Student: The target is the MGS-like domain of the carbamoyl phosphate synthase large chain from Macrococcus caseolyticus, and the binder is a nanobody.

Target sequence: LQVKDHGTVLITVADKDKAEALGLAKRFHEVGYRIMATSGTAKLLKENDIPVVEVSKIGNEFNLLDVIRDGHVQIVINTMTKGKQIERDGFQIRRDSVDNGVPCLTSLDTARALLEVIESMTFNMNQM

Starting nanobody: EVQLVESGGGLVQAGGSLRLSCVASGITISNHWLAWYRQPPGNERDWVATIFLSLASYADSVKGRFTVSRDNAKNTLYLQMNSLEPEDTATYYCWDWDSRIWGQGTLVTVSS

Structure prediction before any mutation:
């Protein structure tokens, strides 16, 4: 598992998780991460003046799988686990992430833990 | 040496328009994450717009009035600002997320 001190995080989470994901996105932004998100999550971030690039869901031209495959994303956060279509999309996201060496985090608790590590790395570099 | 240089700021009356430019030298910015920020007098620097490839996003306060774009042949980032309001008065900065470099800024003053 490789953890970088900066990069781009792709956030695509279930509606119930969006409020908590907003808090995490603010913290990722504060440590220098760029944020990509799908429409519902992106709308929330824009409403809170958090810089974000909206990416299309699976099924559209140039969608979230394309940004993973093209190497534009260093961390994926995906919490959608219920429903047959959502499960198929989640499987594709996780598979493409693994195939491209991108950590894919399926819980916000894990994402928070990783973010805490990143924050620690950023603080140490700034003190040097 | 890598530099970002903003231009196009100035004094404009409310309802007017300005086009800001940010010219990059020493790097090619065609595939970079680029952004505009602004700092109103006495305030913190606020996000305005971001562009990556063909994807653009805007803060709610400027949505529908501002347009970010890029001319790869000129290695230049643009911000078209329409329907300007006094609240848009600020120093505008371009930011390259990939090189982590700020421009020096260009002042926009919108009078009522």
């Amino acid at each position: 598992l490789q953890v970088k001190d900066h990069g781009t995080v792709l956030i695509t989470v279930a509606d119930k998780d969006k409020a908590e994901a907003l808090g995490l996105a603010k913290r990722f932004h504060e440590v220098g991460y760029r944020i990509m998100a799908t429409s519902g999550t992106a709308k929330l971030l824009k409403e809170n003046d958090i810089p974000v690039v909206e990416v299309s869901k699976i099924g559209n031209e140039f969608n979230l799988l394309d940004v993973i495959r093209d190497g534009h994303v260093q961390i994926v956060i995906n919490t959608m686990t219920k429903g047959k279509q959502i499960e198929r999309d989640g499987f594709q996201i996780r598979r493409d992430s693994v195939d491209n060496g991108v950590p894919c985090l399926t819980s916000l608790d894990t994402a928070r833990a990783l973010l805490e590590v990143i924050e620690s790395m950023t603080f140490n570099m700034n003190q040097m | 040496e890598v530099q970002l240089v903003e231009s196009g700021g100035g004094l404009v009356q409310a309802g007017g328009s300005l086009r800001l430019s940010c010219v990059a030298s020493g790097i090619t910015i065609s595939n970079h994450w680029l952004a505009w920020y602004r700092q109103p007098p006495g305030n913190e620097r606020d996000w305005v717009a971001t562009i990556f490839l063909s994807l653009a996003s805007y803060a709610d306060s400027v949505k529908g009035r501002f347009t970010v774009s890029r001319d790869n042949a000129k290695n230049t980032l643009y911000l078209q600002m329409n329907s300007l309001e006094p609240e848009d008065t600020a120093t505008y900065y371009c930011w390259d997320w990939d090189s982590r470099i700020w421009g020096q800024g260009t002042l926009v003053t919108v009078s009522s």

What is the site like?

Tutor: It combines nonpolar target residues, including M36, P51, V53 and F62, with polar ones such as R34 and H72. Numbering is sequential along each chain, not by an antibody scheme. All the structures and effects we discuss come from computation, not experiment.

Student: Round one changes binder T50, which rests on target V53; F52, on target M36 and H72; and W97, on target H29, G32 and R34. Is binding gained or reduced with T50L, F52I and W97K?

Tutor: Greatly reduced, in the prediction, with no reliable placement on the target. Losing two aromatic rings and putting lysine near target R34 may both hurt. The parent sequence, meaning the best so far and the basis of each round, remains the starting one.

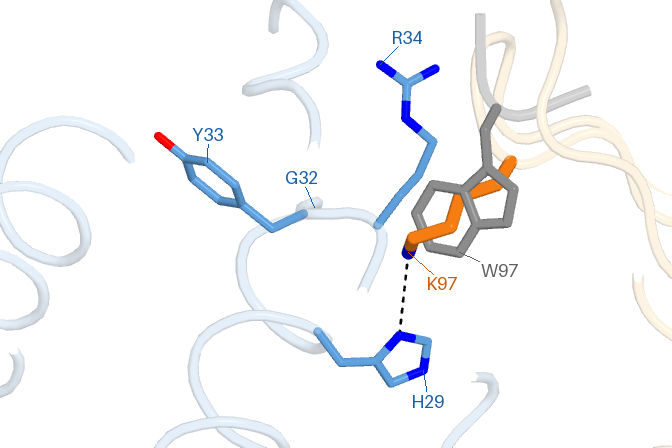
W97K beside target H29, G32 and R34, with the old side chain gray, the new one orange and target residues blue. Here and below, any dashes link polar atoms that lie close in one sampled model; the text follows the consensus of the predictions, so the two can differ.

Student: Binder L53 lies against target F62. What happens when L53Q joins T50F and F52N?

Tutor: Binding probably deteriorates sharply, and no convincing complex forms. The polar replacements may cover the nonpolar patch poorly, or phenylalanine may crowd target V53.

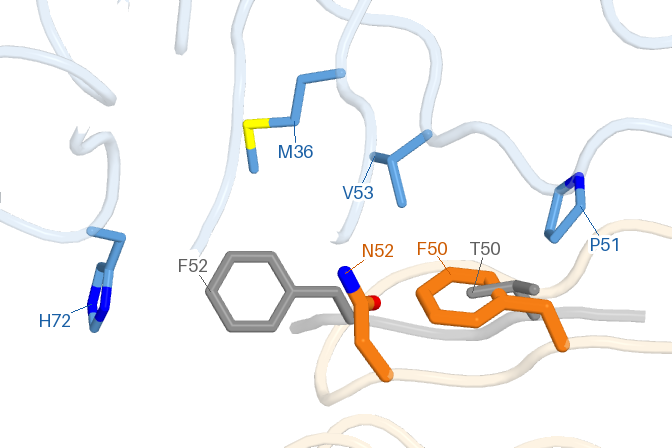
T50F and F52N near target M36, V53 and H72.

Student: Binder S57 hydrogen-bonds to the backbone of target V52, and binder D98 forms a salt bridge with target R34. Your verdict on S57T, W97L and D98E: help, hindrance or neither?

Tutor: A large predicted hindrance, leaving the pose uncertain. Leucine may be too small to replace tryptophan's broad face, though the two conservative mutations could also matter.

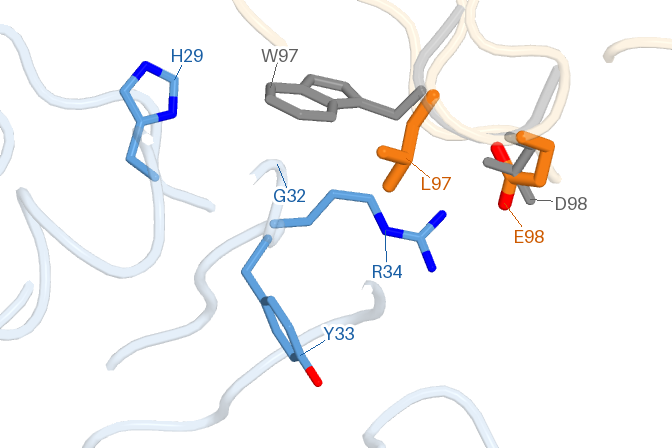
W97L and D98E overlaid on the parent pose, near target H29 and R34.

Student: Binder W33 covers target T8, R34, M36 and V53, while binder Y58 grazes target K46. Is binding gained or reduced with W33H, S57G and Y58M?

Tutor: Gained, by prediction, so this becomes the parent sequence. Binder H33 keeps only target R34, G57 gives up serine's hydrogen bond, and M58 still grazes target K46. Binder L53 leaves target F62, but binder W47 gains target K46, and binder A56 makes a backbone-to-backbone hydrogen bond with target E54. Smaller side chains may let CDR2 settle closer.

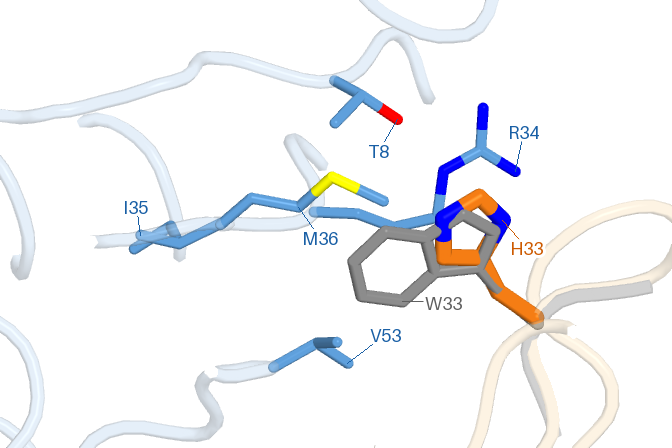
W33H beside target T8, R34, M36 and V53.

Student: Binder F52 still meets target M36 and H72, binder S54 brushes target F62, and binder A59 has no steady contact. What happens with F52S, S54V and A59S?

Tutor: Predicted binding deteriorates badly, with no dependable pose. Serine probably cannot fill the space the ring occupies.

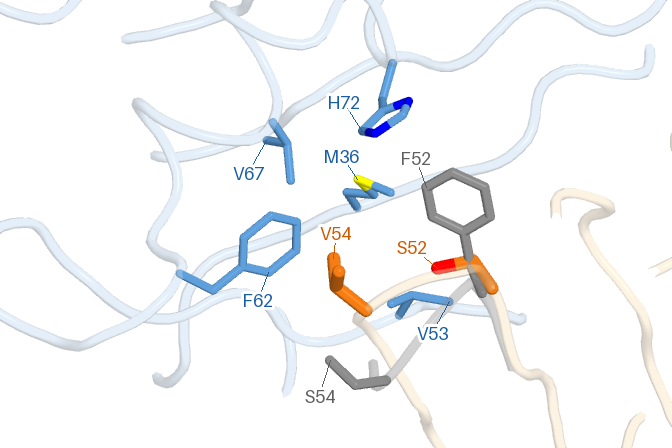
F52S and S54V overlaid on the parent pose, near target M36, F62 and H72.

Student: Binder L55 now sits against target V53 and F62, beside the backbone bond from A56. Do F52A, L55S and A56S help or hinder?

Tutor: They are predicted to hinder severely. The nanobody finds no clear position, plausibly because two substantial hydrophobic side chains disappear together.

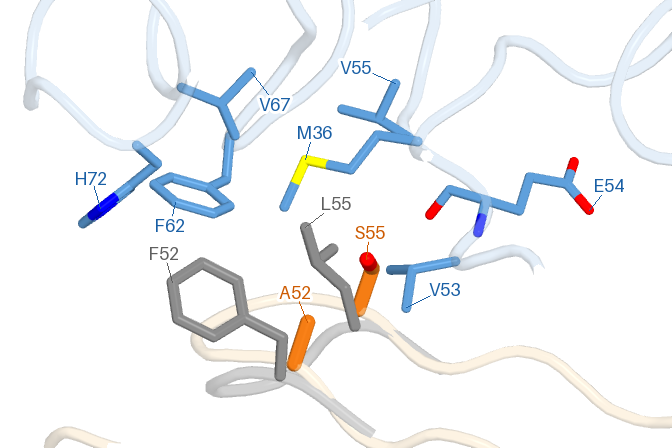
L55S and F52A overlaid on the parent pose, near target M36, V53 and F62.

Student: Is binding gained or reduced with L55D and A59S, changing that same leucine and the noncontacting alanine?

Tutor: Much reduced, the model suggests, and no trustworthy pose emerges. Aspartate is the likelier cause, since burying a charge against target V53 and F62 is costly.

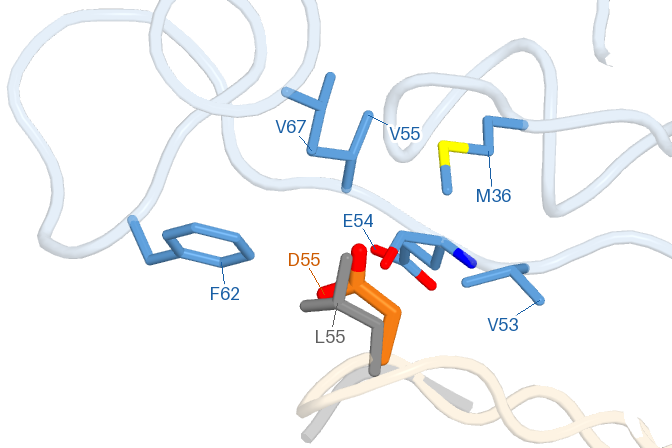
L55D overlaid on the parent pose, near target V53 and F62.

Student: Binder G57 lightly touches target K46, V52 and V53, and binder D98 still pairs with target R34. What happens with G57S and D98N?

Tutor: Binding is expected to fall steeply, with no settled arrangement. The starting design accommodates S57, so I suspect the lost charge at 98, although serine may fit this parent less well.

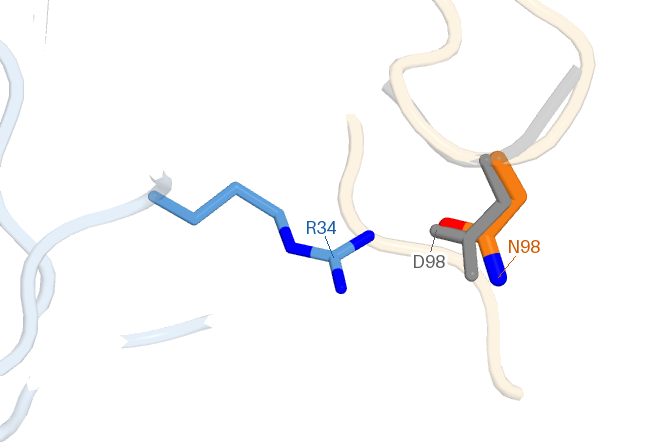
D98N overlaid on the parent pose, beside target R34.

Student: What is your verdict on L55M, A56R and G57V, in the stretch running along target V53 and E54?

Tutor: A major hindrance to predicted binding. No credible complex results, perhaps because added bulk disrupts the close approach of the backbones.

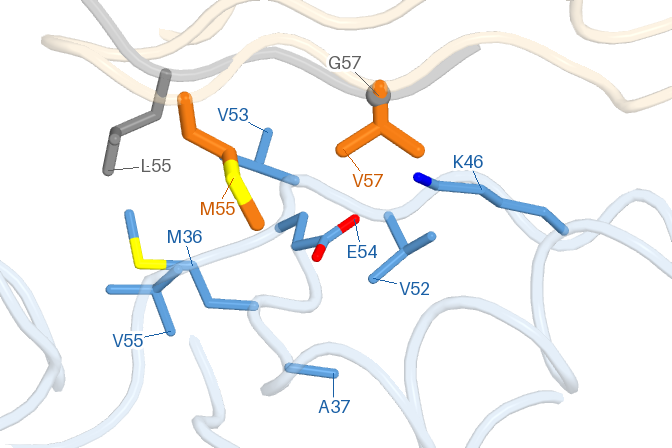
L55M and G57V overlaid on the parent pose, near target K46, V53 and E54.

Student: Binder L53 now rests on target H72, which binder F52 also touches. Is binding gained or reduced with F52A, L53H and L55V?

Tutor: Heavily reduced in the calculation, without a definite pose. Valine is hydrophobic but shorter than leucine, and with the ring also gone, the cluster probably loses too much surface.

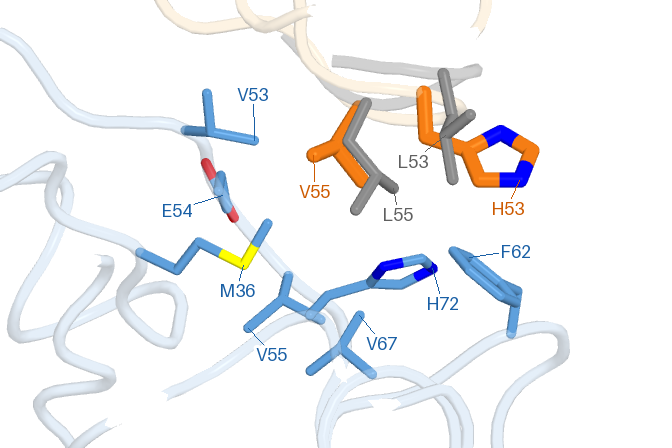
L55V and L53H overlaid on the parent pose, near target V53, F62 and H72.

Student: What happens with L55T and A56P, where the parent contacts target V53, F62 and the E54 backbone?

Tutor: Modelled binding worsens greatly, and the placement is unresolved. Proline lacks a backbone NH and restricts the chain, which could spoil the pairing, while threonine offers less nonpolar surface.

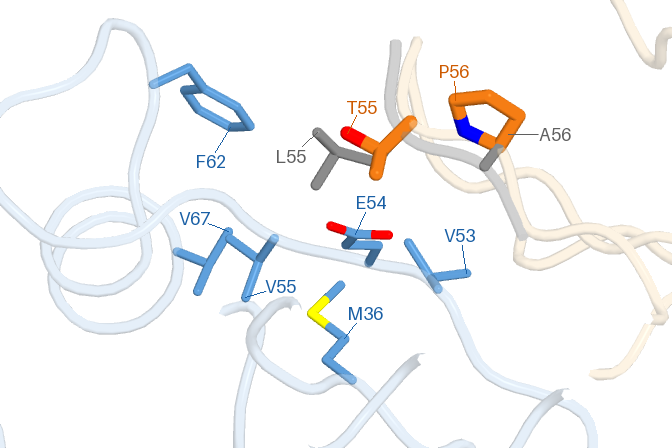
L55T and A56P overlaid on the parent pose, near target V53, E54 and F62.

Student: Binder T50 leans on target V53, and binder S54 only skims target F62. Are T50V and S54H a help or a hindrance?

Tutor: A predicted help, and both enter the parent sequence. Binder V50 touches target V52 as well as V53, and binder H54 lies against target F62. A like-charge approach between binder D60 and target E47 also disappears. Fuller packing may explain the gain, but neither mutation can take sole credit.

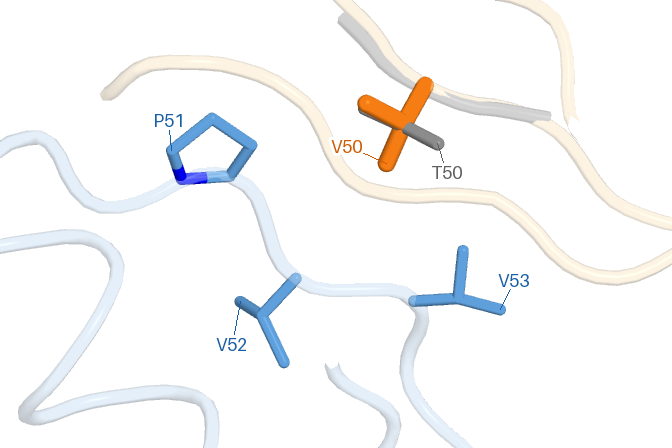
T50V beside target P51, V52 and V53.

Student: Is binding gained or reduced with L53F, L55S and D98G? The old residues meet target H72, the V53 and F62 patch, and R34, respectively.

Tutor: Strongly reduced, by prediction, with no reliable docking. Losing both the leucine at 55 and the salt bridge could mask whatever L53F does.

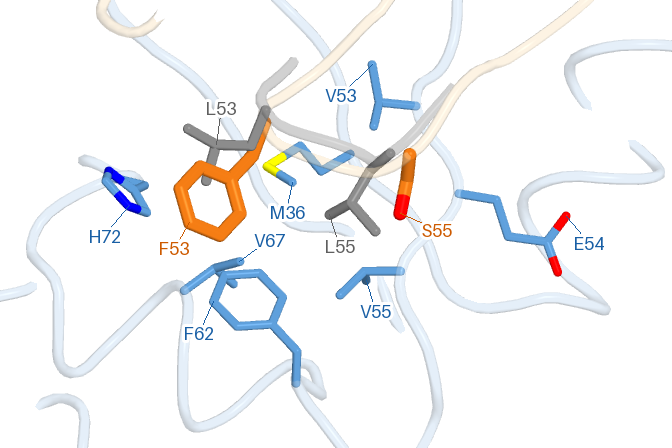
L55S and L53F overlaid on the parent pose, near target V53, F62 and H72.

Student: Binder I51 just reaches target V53, and binder R100 brushes target D5 and H6. What happens with I51V and R100Y, plus L55A?

Tutor: Binding probably deteriorates a great deal, and the model offers no firm pose. Shortening L55 is a reasonable suspect, since the other two residues make only marginal contact.

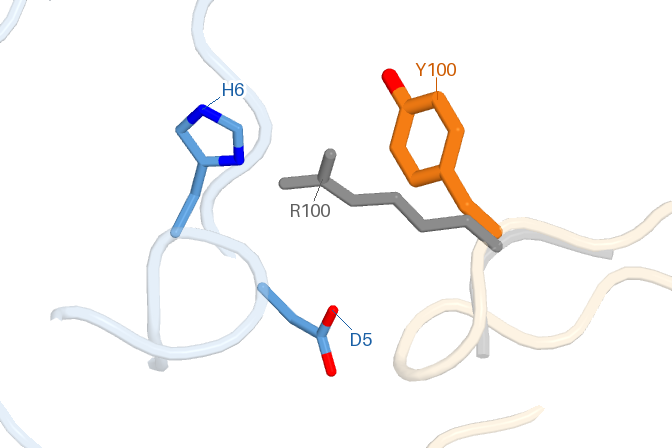
R100Y overlaid on the parent pose, near target D5 and H6.

Student: Binder G57 sits lightly by target K46, V52 and V53, while binder S99 has no lasting contact. Your verdict on G57L and S99V?

Tutor: A serious hindrance, as computed, with no well-defined complex. Leucine may be too bulky where the chains run close.

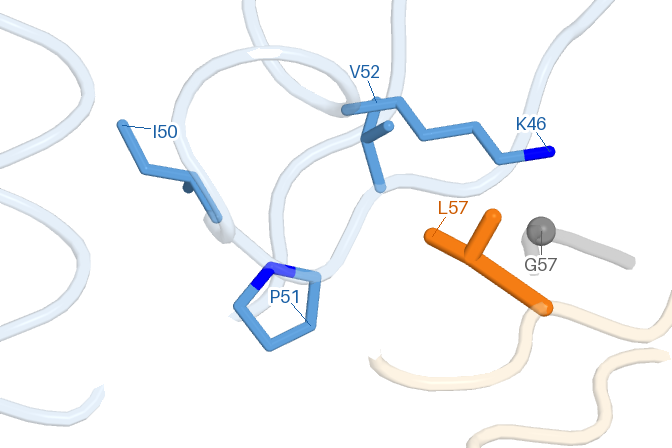
G57L near target K46, P51 and V52.

Student: Take those positions again, along with the leucine on target H72. Is binding gained or reduced with L53V, G57E and S99G?

Tutor: Predicted binding is greatly reduced. Binder E57 forms a salt bridge with target K46 but approaches the like-charged target E54, and binder V53 and G99 make no steady contact. Binder Y37 and W95 gain target M125, with Y37 also hydrogen-bonding to target H29. However, the A56 backbone bond goes, as does the packing of binder V50 on target V52 and binder W97 on target H29. The nanobody seems to shift into a poorer fit.

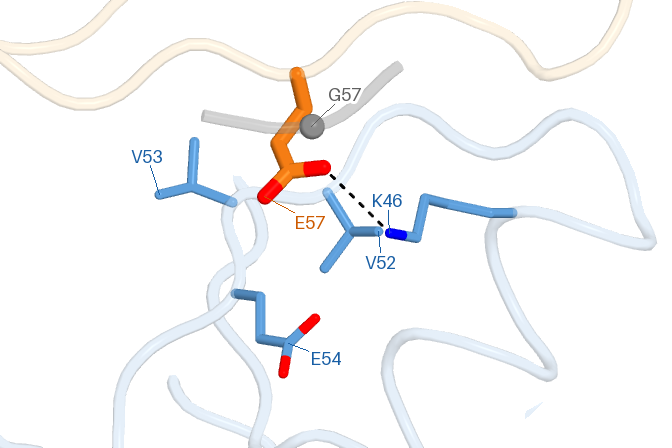
G57E among target K46, V52, V53 and E54.

Student: What happens with V50Q, L55H and D98G, replacing residues that cover target V52, V53 and F62 and pair with target R34?

Tutor: Expected binding drops sharply, and no pose is convincing. Polar groups probably suit that nonpolar surface poorly, and glycine cannot keep the salt bridge.

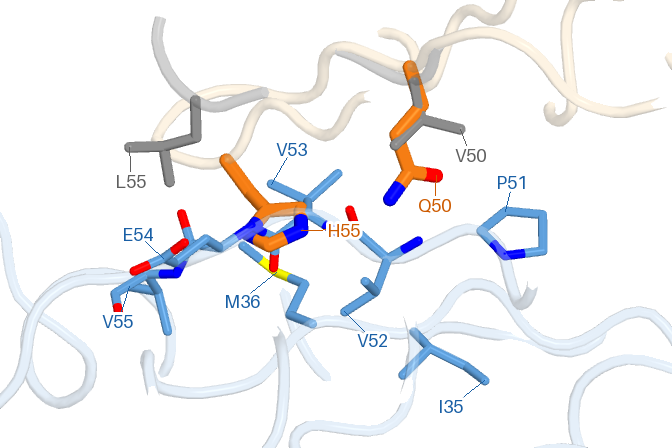
L55H and V50Q overlaid on the parent pose, near target M36, V52 and V53.

Student: Binder I51 and G57 touch the target only faintly, around its V53, and binder L53 rests on target H72. Do I51V, L53F and G57D help or hinder?

Tutor: They help, in the prediction, and all join the parent sequence. Binder V51 has no steady contact, and F53 keeps target H72. Binder D57 forms a salt bridge with target K46, lies against target V53 and hydrogen-bonds to the backbone of target E54, despite that residue's nearby negative charge. Binder F52 trades target H72 for R34, and binder V50 loosens. Aspartate's shorter reach may fit better than glutamate's, though the accompanying mutations differ too.

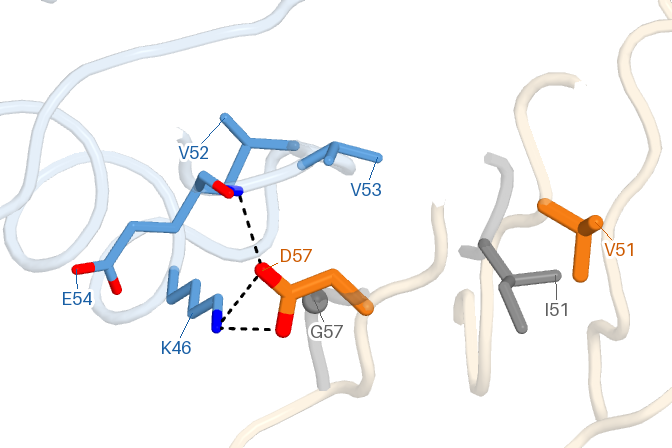
G57D and I51V near target K46, V53 and E54.

Student: Binder V50 now only grazes target P51, V52 and V53, binder H54 meets target F62, and D57 holds those new contacts. Is binding gained or reduced with V50T, H54G and D57S?

Tutor: Far lower binding is predicted, with no secure pose. Removing the histidine ring and the salt bridge together is a plausible cause, so the parent sequence stays.

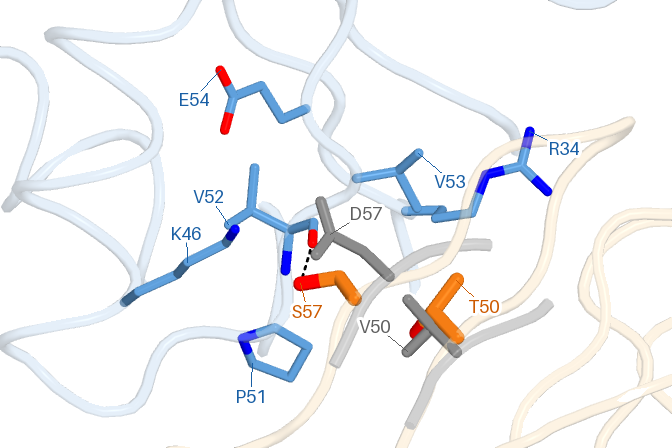
D57S and V50T near target K46, V52, V53 and E54.

Student: Which design is best overall?

Tutor: The one from round eighteen, carrying W33H, T50V, I51V, L53F, S54H, S57D and Y58M relative to the start. Its predicted binding is far better than the starting design's, though confidence in its interface is moderate.

Final sequence: EVQLVESGGGLVQAGGSLRLSCVASGITISNHHLAWYRQPPGNERDWVAVVFFHLADMADSVKGRFTVSRDNAKNTLYLQMNSLEPEDTATYYCWDWDSRIWGQGTLVTVSS

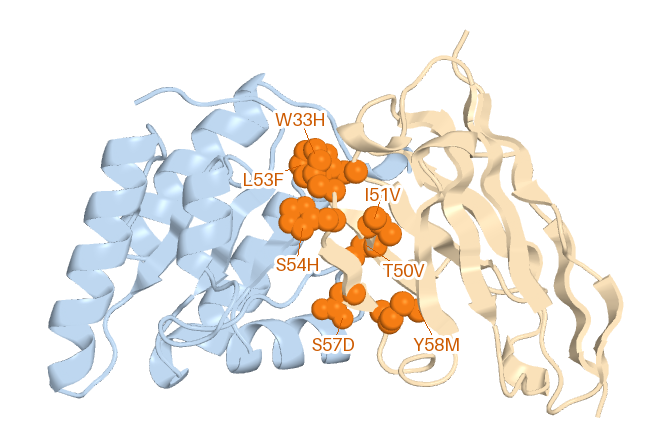
The final complex, with the target pale blue, the binder pale orange and side chains that differ from the start as orange spheres.

Student: What does this target want from a binder?

Tutor: The predictions favor a hydrophobic CDR2 center, with binder F52 on target R34, M36 and V53, and binder L55 on target V53 and F62. Every variant replacing either fares far worse, though always alongside other mutations. Rings surround that center: binder F53 on target H72, binder H54 on target F62, binder H33 and W97 on target R34, and framework W47 on target K46, D49, I50 and P51.

At binder position 57, they favor glycine or, in the best design, an aspartate reaching target K46 and the E54 backbone. They argue against small or polar residues at 52 and 55, and against valine, leucine or glutamate at 57. Keeping binder A56 and D98 also looks prudent, since variants changing them fare badly, although their earlier bonds are not among the final design's main contacts.